User: The target is a GIY-YIG domain-containing protein: MAFTYMLRCADGTFYTGWTVDINMRLAAHNAGKAARYTRCRLPVELVYYEEFPEQNAARKREAAIKKMSRRQKERLVKSDYEL

The starting nanobody is: QLQLVESGGGLVQAGGSMRLSCAASGFISYYVVGWHRQAPGKQRELVAKIRGESTIYDDSVKGRFTISRDNTKNTVYLQMNSLKVEDTAVYYCAALRHYNGERNEYWGQGTQVTVSS

Structure prediction before any mutation:
Amino acid sequence: MAFTYMLRCADGTFYTGWTVDINMRLAAHNAGKAARYTRCRLPVELVYYEEFPEQNAARKREAAIKKMSRRQKERLVKSDYEL
Amino acid sequence: QLQLVESGGGLVQAGGSMRLSCAASGFISYYVVGWHRQAPGKQRELVAKIRGESTIYDDSVKGRFTISRDNTKNTVYLQMNSLKVEDTAVYYCAALRHYNGERNEYWGQGTQVTVSS
């Protein structure tokens, strides 16, 4: 089981990643122990995630999301919001 | 398959307080979880939701209602203060999961809240 996720950074930009433990990964980002990009833009907020049965699927989805425009990423976040 | 069960509803006087609980059958810390309500003859509307540590409220309940989550109990709460007659509705818990390219919503059966003047 793996996750593809998006964070909103303090500067309003998005960060996309994947992990097997989303709670540990979010804590690592906010502790400044994950990625240089997010370390300079704390705090970060989890705004979107997807669950997959396999890590390779999560990695593939991460790559796809990283190619999206800002508008496309906002639509993903909005789909969670419209619950 | 996630199951959600609401509790804590009932009759309350205007100006009073009530706390609703939504017990989940499984781990929900990564889900978007929300409270919706439906008054007689009206469409179901969002009241509050929680995603991670972020909360969102409908303008009609801001300052009066608080959503919170206890991940150790797989439970989400709605604390309702300064209740008004217009808050009378069936309150539903809902959770959202994105899994393997599919978006799934799970809904509870609802709990009645009745605010009398």

Where does it sit?

Expert: It covers the target's Leu46–Phe52 strand and the C-terminal stretch around Asp80, with CDR3 pairing backbone to backbone with target Glu51. All structures and binding effects here come from computation, not experiment. Numbering is sequential along each chain, not by antibody convention.

User: What does editing the binder with Ser29→Gly + Tyr30→Asp + Gly34→Glu + Asn100→Pro do?

Expert: Predicted affinity is far lower, and no reliable pose emerges. Proline lacks a backbone NH, so it may disrupt pairing with target Glu51, though any of these edits could contribute.

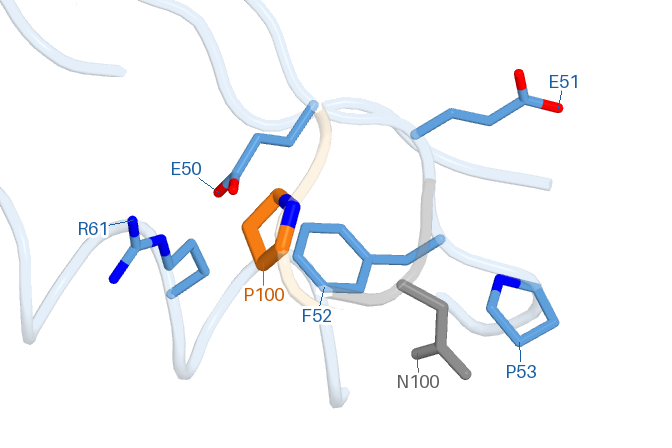
Asn100→Pro overlaid on the earlier pose, with the old side chain gray, the new orange, and target Glu50–Pro53 and Arg61 blue. These views use one predicted model apiece and draw its polar contacts as dashes; the discussion ignores those that don't recur across predictions.

User: And Tyr30→Asn + Ile56→Val + His98→Tyr + Asn100→Gly?

Expert: This variant is far less likely to bind, by the model, and its placement is uncertain. The replaced residues touched target Phe3, Tyr81, Asp80 and Pro53, respectively, so several patches may suffer together.

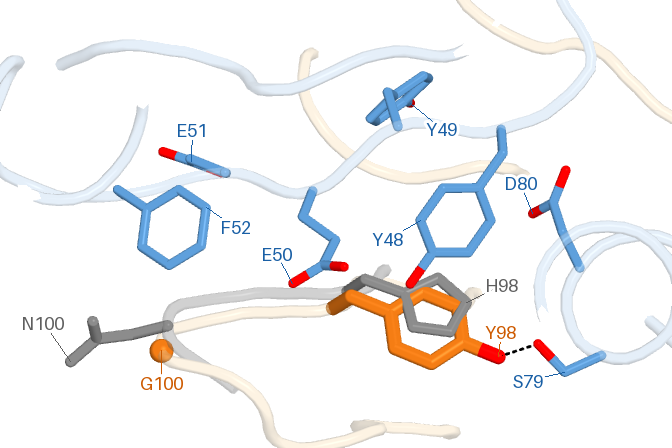
His98→Tyr + Asn100→Gly beside target Tyr48–Phe52 and Asp80.

User: Gly101→Ser?

Expert: It is predicted to be neutral. This CDR3 glycine only grazes target Phe52, and serine adds little beyond brushing target Glu50.

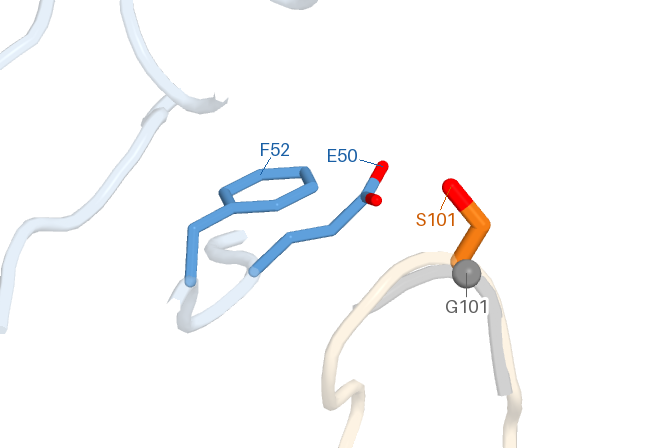
Gly101→Ser near target Glu50 and Phe52.

User: What about Val32→Tyr + Leu96→Met + His98→Arg + Asn100→Trp?

Expert: It ties with the start in silico. In CDR1, Tyr32 adds hydrogen bonds to target Tyr49 and Asp80, while Arg98 trades target Asp80 for Ser79 and Trp100 reaches target Phe52. Hydrogen bonds lost elsewhere may offset the gains.

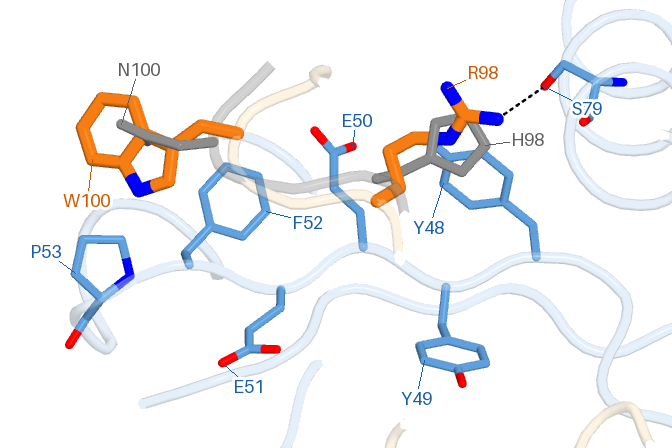
His98→Arg + Asn100→Trp along target Tyr48–Pro53 and Ser79.

User: Phe27→Ser + Tyr30→Gln + Val33→Met + Ser54→Leu?

Expert: Predicted affinity is lower. In CDR1, Tyr30 rested against target Phe3 and hydrogen-bonded through its backbone to target Tyr49; glutamine only skims them. The other edited positions make little contact, but their effects aren't separated.

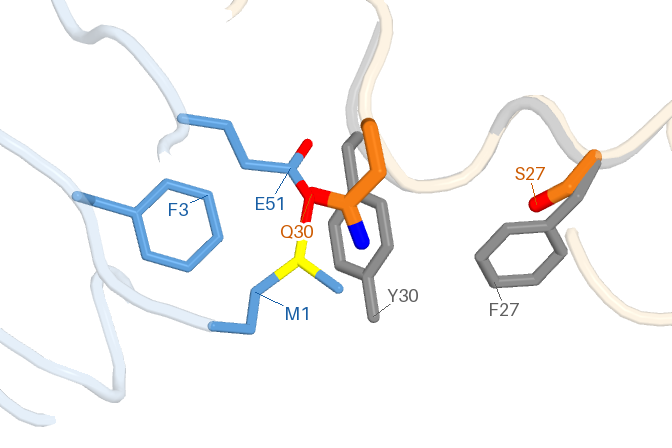
Tyr30→Gln + Phe27→Ser near target Phe3 and Glu51, old binder superimposed.

User: Ile56→Ser?

Expert: Predicted affinity is about unchanged, so the start remains the current lead. This CDR2 position loses its contact with target Tyr81, which appears dispensable.

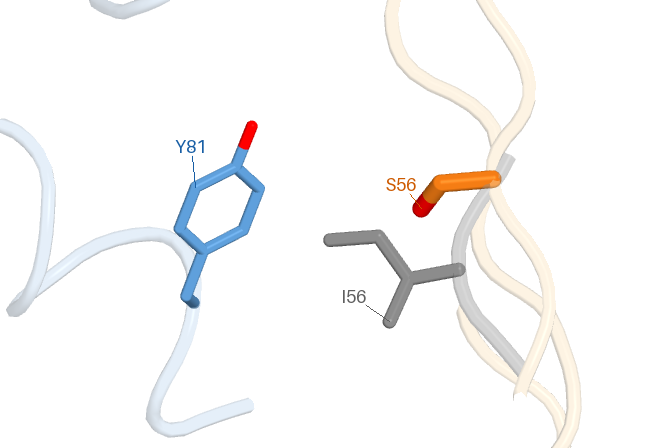
Ile56→Ser beside target Tyr81.

User: How does Tyr30→Leu + Val32→His fare?

Expert: It is level by the score and isn't kept. Residue 30 leaves target Phe3 for Ile22 and Leu46, while residue 32 leaves target Leu83 to hydrogen-bond with Asp80, apparently an even exchange.

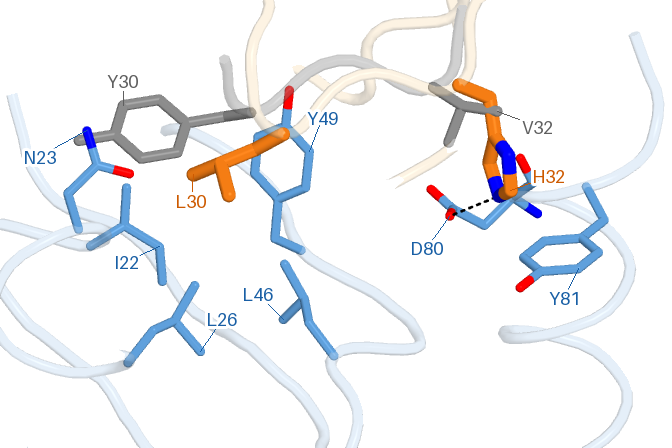
Tyr30→Leu + Val32→His with target Ile22, Leu46, Tyr49 and Asp80.

User: Gly52→Leu?

Expert: Predicted affinity is higher, making this the current lead. Glycine offered no stable contact from this CDR2 position. Leucine nestles against target Ile22, Leu46 and Tyr49, probably shielding a hydrophobic patch from water.

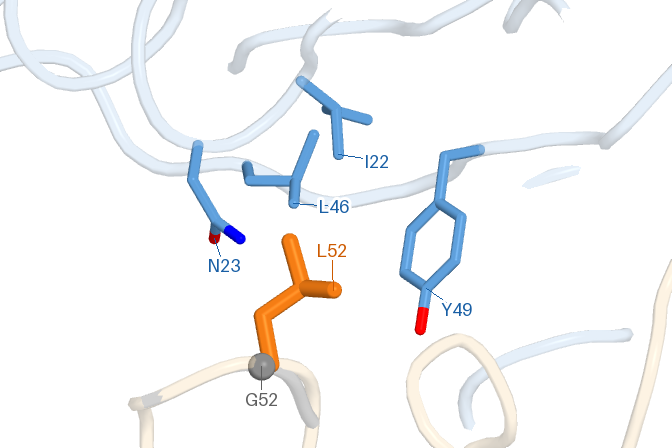
Gly52→Leu with target Ile22, Leu46 and Tyr49, old binder superimposed.

User: Gly34→Pro + Arg51→Tyr + Gly101→Tyr + Arg103→Tyr?

Expert: It underperforms the current lead in silico. CDR2 loses Arg51's salt bridge to target Asp80, and CDR3 loses hydrogen bonds to target Glu50 and Ser79. The new aromatic contacts may not compensate, or proline may strain CDR1.

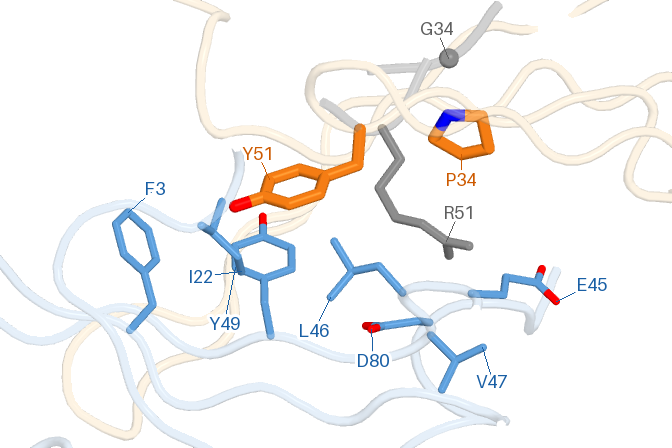
Arg51→Tyr + Gly34→Pro with target Leu46, Tyr49 and Asp80.

User: And Ser29→Glu + Arg51→Leu?

Expert: This variant is superior by the score, and both edits carry forward. Leu51 gives up the salt bridge but lies along target Leu46, Val47 and Tyr49, suggesting that nonpolar packing suits this strand. Residue 29, previously free, just brushes the target; neither edit is tested alone.

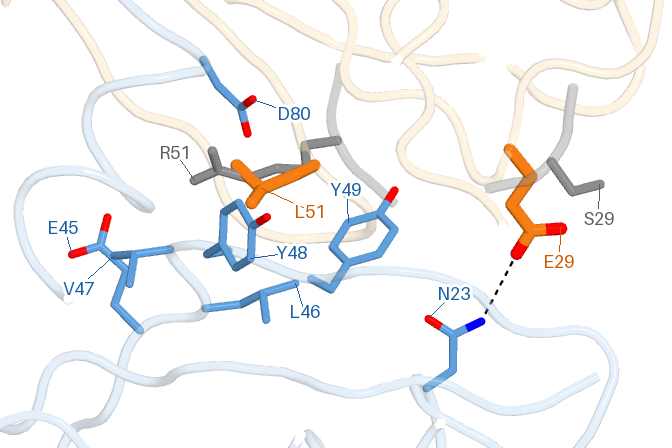
Arg51→Leu + Ser29→Glu with target Asn23, Glu45–Tyr49 and Asp80.

User: Leu52→Trp + Leu96→Pro?

Expert: The pair is predicted to be strongly deleterious. Residue 52 leaves the hydrophobic patch for target Glu45, perhaps because tryptophan is too bulky. Pro96 still touches target Asp80 but could distort the base of CDR3.

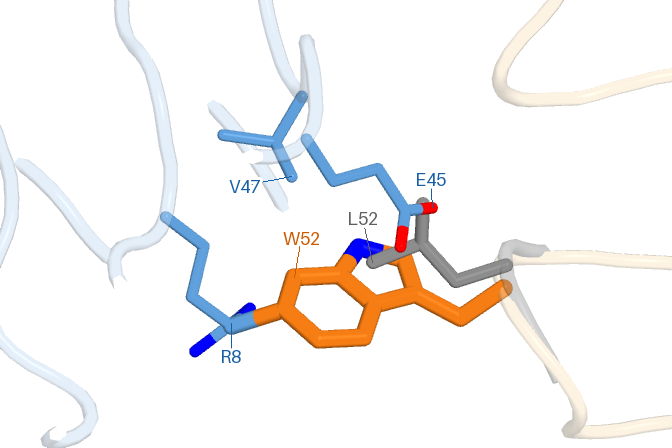
Leu52→Trp near target Arg8, Glu45 and Val47, old binder superimposed.

User: Tyr30→Gly?

Expert: It is inferior by the score. The backbone hydrogen bond to target Tyr49 survives, but packing against target Phe3 and Glu51 disappears, so the ring seems useful in this design.

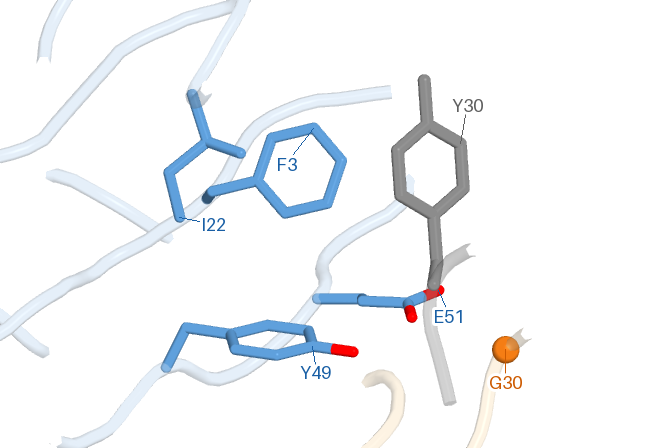
Tyr30→Gly with target Phe3, Tyr49 and Glu51.

User: What happens with Arg97→Asn?

Expert: Predicted affinity is far lower. This CDR3 arginine forms a salt bridge with target Glu51. The shorter, uncharged asparagine cannot, which likely explains the drop.

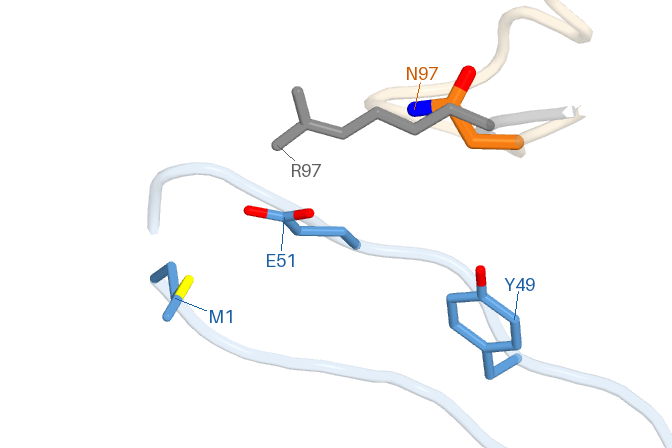
Arg97→Asn near target Tyr49 and Glu51.

User: Tyr30→Lys + Leu51→Met + Leu52→Gln + Ile56→Phe?

Expert: It outperforms the current lead in silico and replaces it. Met51 extends the strand contact to target Tyr48. Gln52 keeps leucine's partners and adds a hydrogen bond to target Tyr49, while binder Glu53 gains one to target Asn23. Lys30 and Phe56 hardly engage, so these gains may outweigh losing Tyr30.

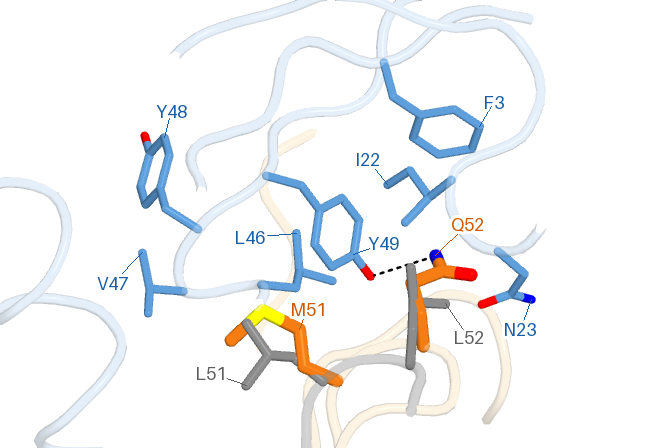
Leu52→Gln + Leu51→Met against target Ile22, Asn23 and Leu46–Tyr49.

User: Tyr99→Lys + Asn100→Asp?

Expert: This variant is much less likely to bind, by the model. Lys99 loses tyrosine's contact with target Pro53. Asp100 keeps asparagine's contacts but brings negative charge near target Glu51. Either could be responsible.

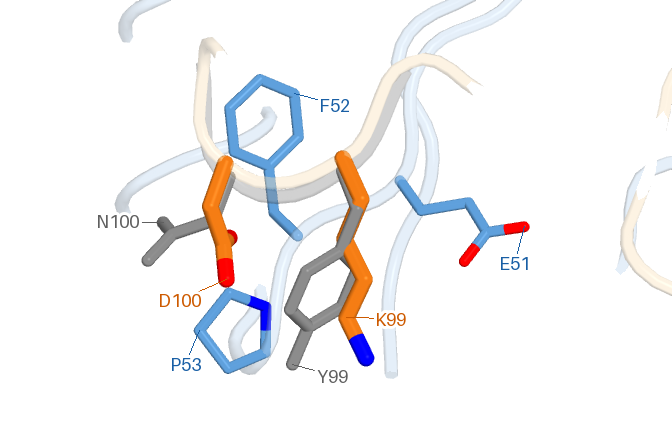
Asn100→Asp + Tyr99→Lys beside target Glu51–Pro53.

User: How about Met51→Arg + Gln52→Leu + Glu53→Asp + His98→Tyr?

Expert: It is far inferior by the score. CDR2 loses hydrogen bonds to target Tyr49 and Asn23, and Arg51 takes over binder Arg103's salt bridge to target Asp80. Tyr98 retains most of histidine's contacts, leaving its role unclear.

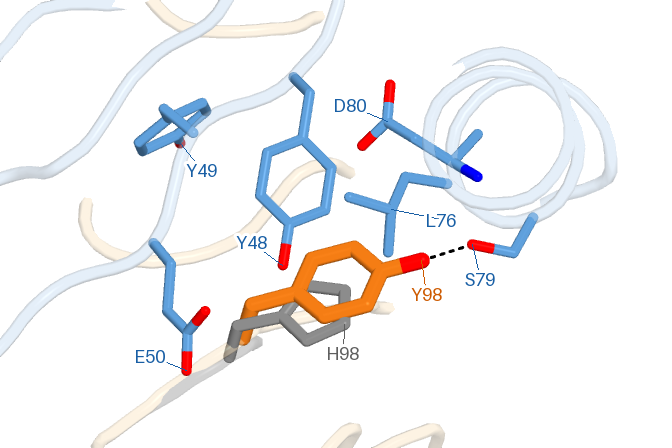
His98→Tyr among target Tyr48, Glu50, Ser79 and Asp80.

User: Met51→Ile + Gly101→Met?

Expert: It is predicted to be neutral and isn't kept. Ile51 lets go of target Tyr48 while Met101 reaches target Phe52 and Arg61, possibly balancing out.

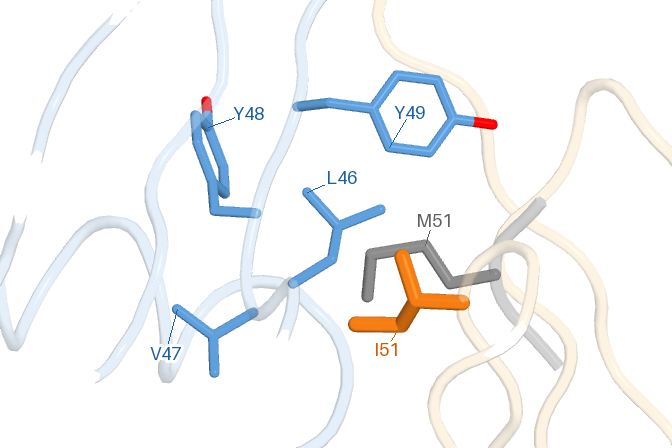
Met51→Ile along target Leu46–Tyr49.

User: Gly34→Arg + Ser54→Asn?

Expert: It performs about equally in silico, so the current lead stays. From previously marginal positions, Arg34 and Asn54 hydrogen-bond to target Ser79 and Asn23, respectively. However, the pose shifts, and Gln52 loses its hydrogen bond to target Tyr49.

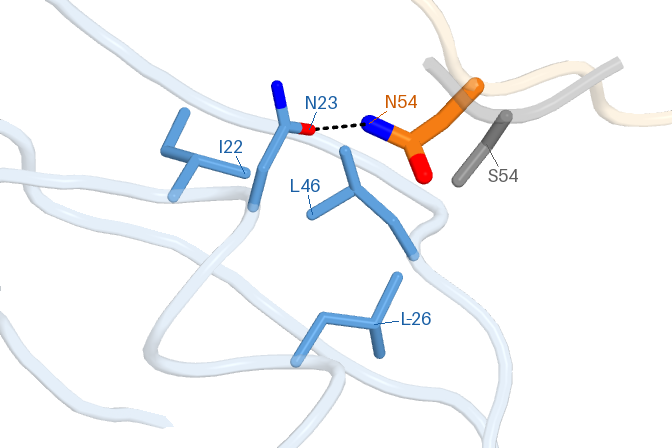
Ser54→Asn near target Asn23, Leu26 and Leu46.

User: Which design ranks best overall?

Expert: The one carrying Ser29→Glu + Tyr30→Lys + Arg51→Met + Gly52→Gln + Ile56→Phe, with a confidently modelled interface and far higher predicted affinity than the start: QLQLVESGGGLVQAGGSMRLSCAASGFIEKYVVGWHRQAPGKQRELVAKIMQESTFYDDSVKGRFTISRDNTKNTVYLQMNSLKVEDTAVYYCAALRHYNGERNEYWGQGTQVTVSS

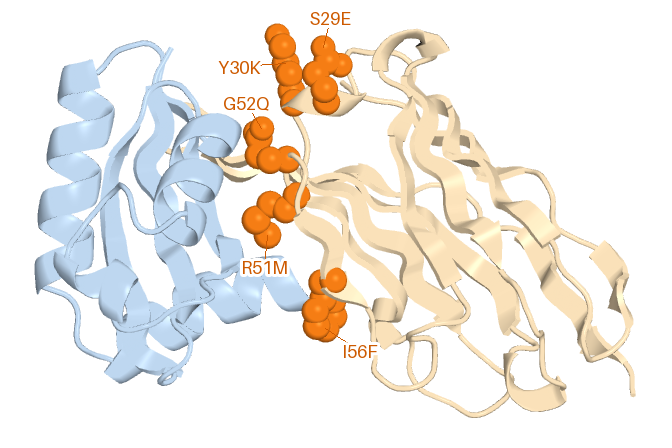
The final complex, target pale blue and binder pale orange, with side chains that differ from the start as orange spheres.

User: What does this target want from a binder?

Expert: In CDR2, the predictions favor a nonpolar, nonaromatic side chain at 51 (methionine, leucine or isoleucine) along the target strand. At 52, they favor a medium-sized one, leucine or glutamine, against target Ile22, Leu46 and Tyr49.

In CDR3, they favor Arg97's positive charge opposite target Glu51. With evidence only from combined edits, they also favor keeping His98 by target Asp80, aromatic Tyr99 on target Pro53, and an uncharged residue at 100 whose backbone pairs with target Glu51.

Binder positions 56 and 101 tolerate change. The predictions argue against asparagine at 97 and glycine at 30 and, less certainly, against tryptophan at 52, tyrosine at 98, and proline at 34, 96 or 100.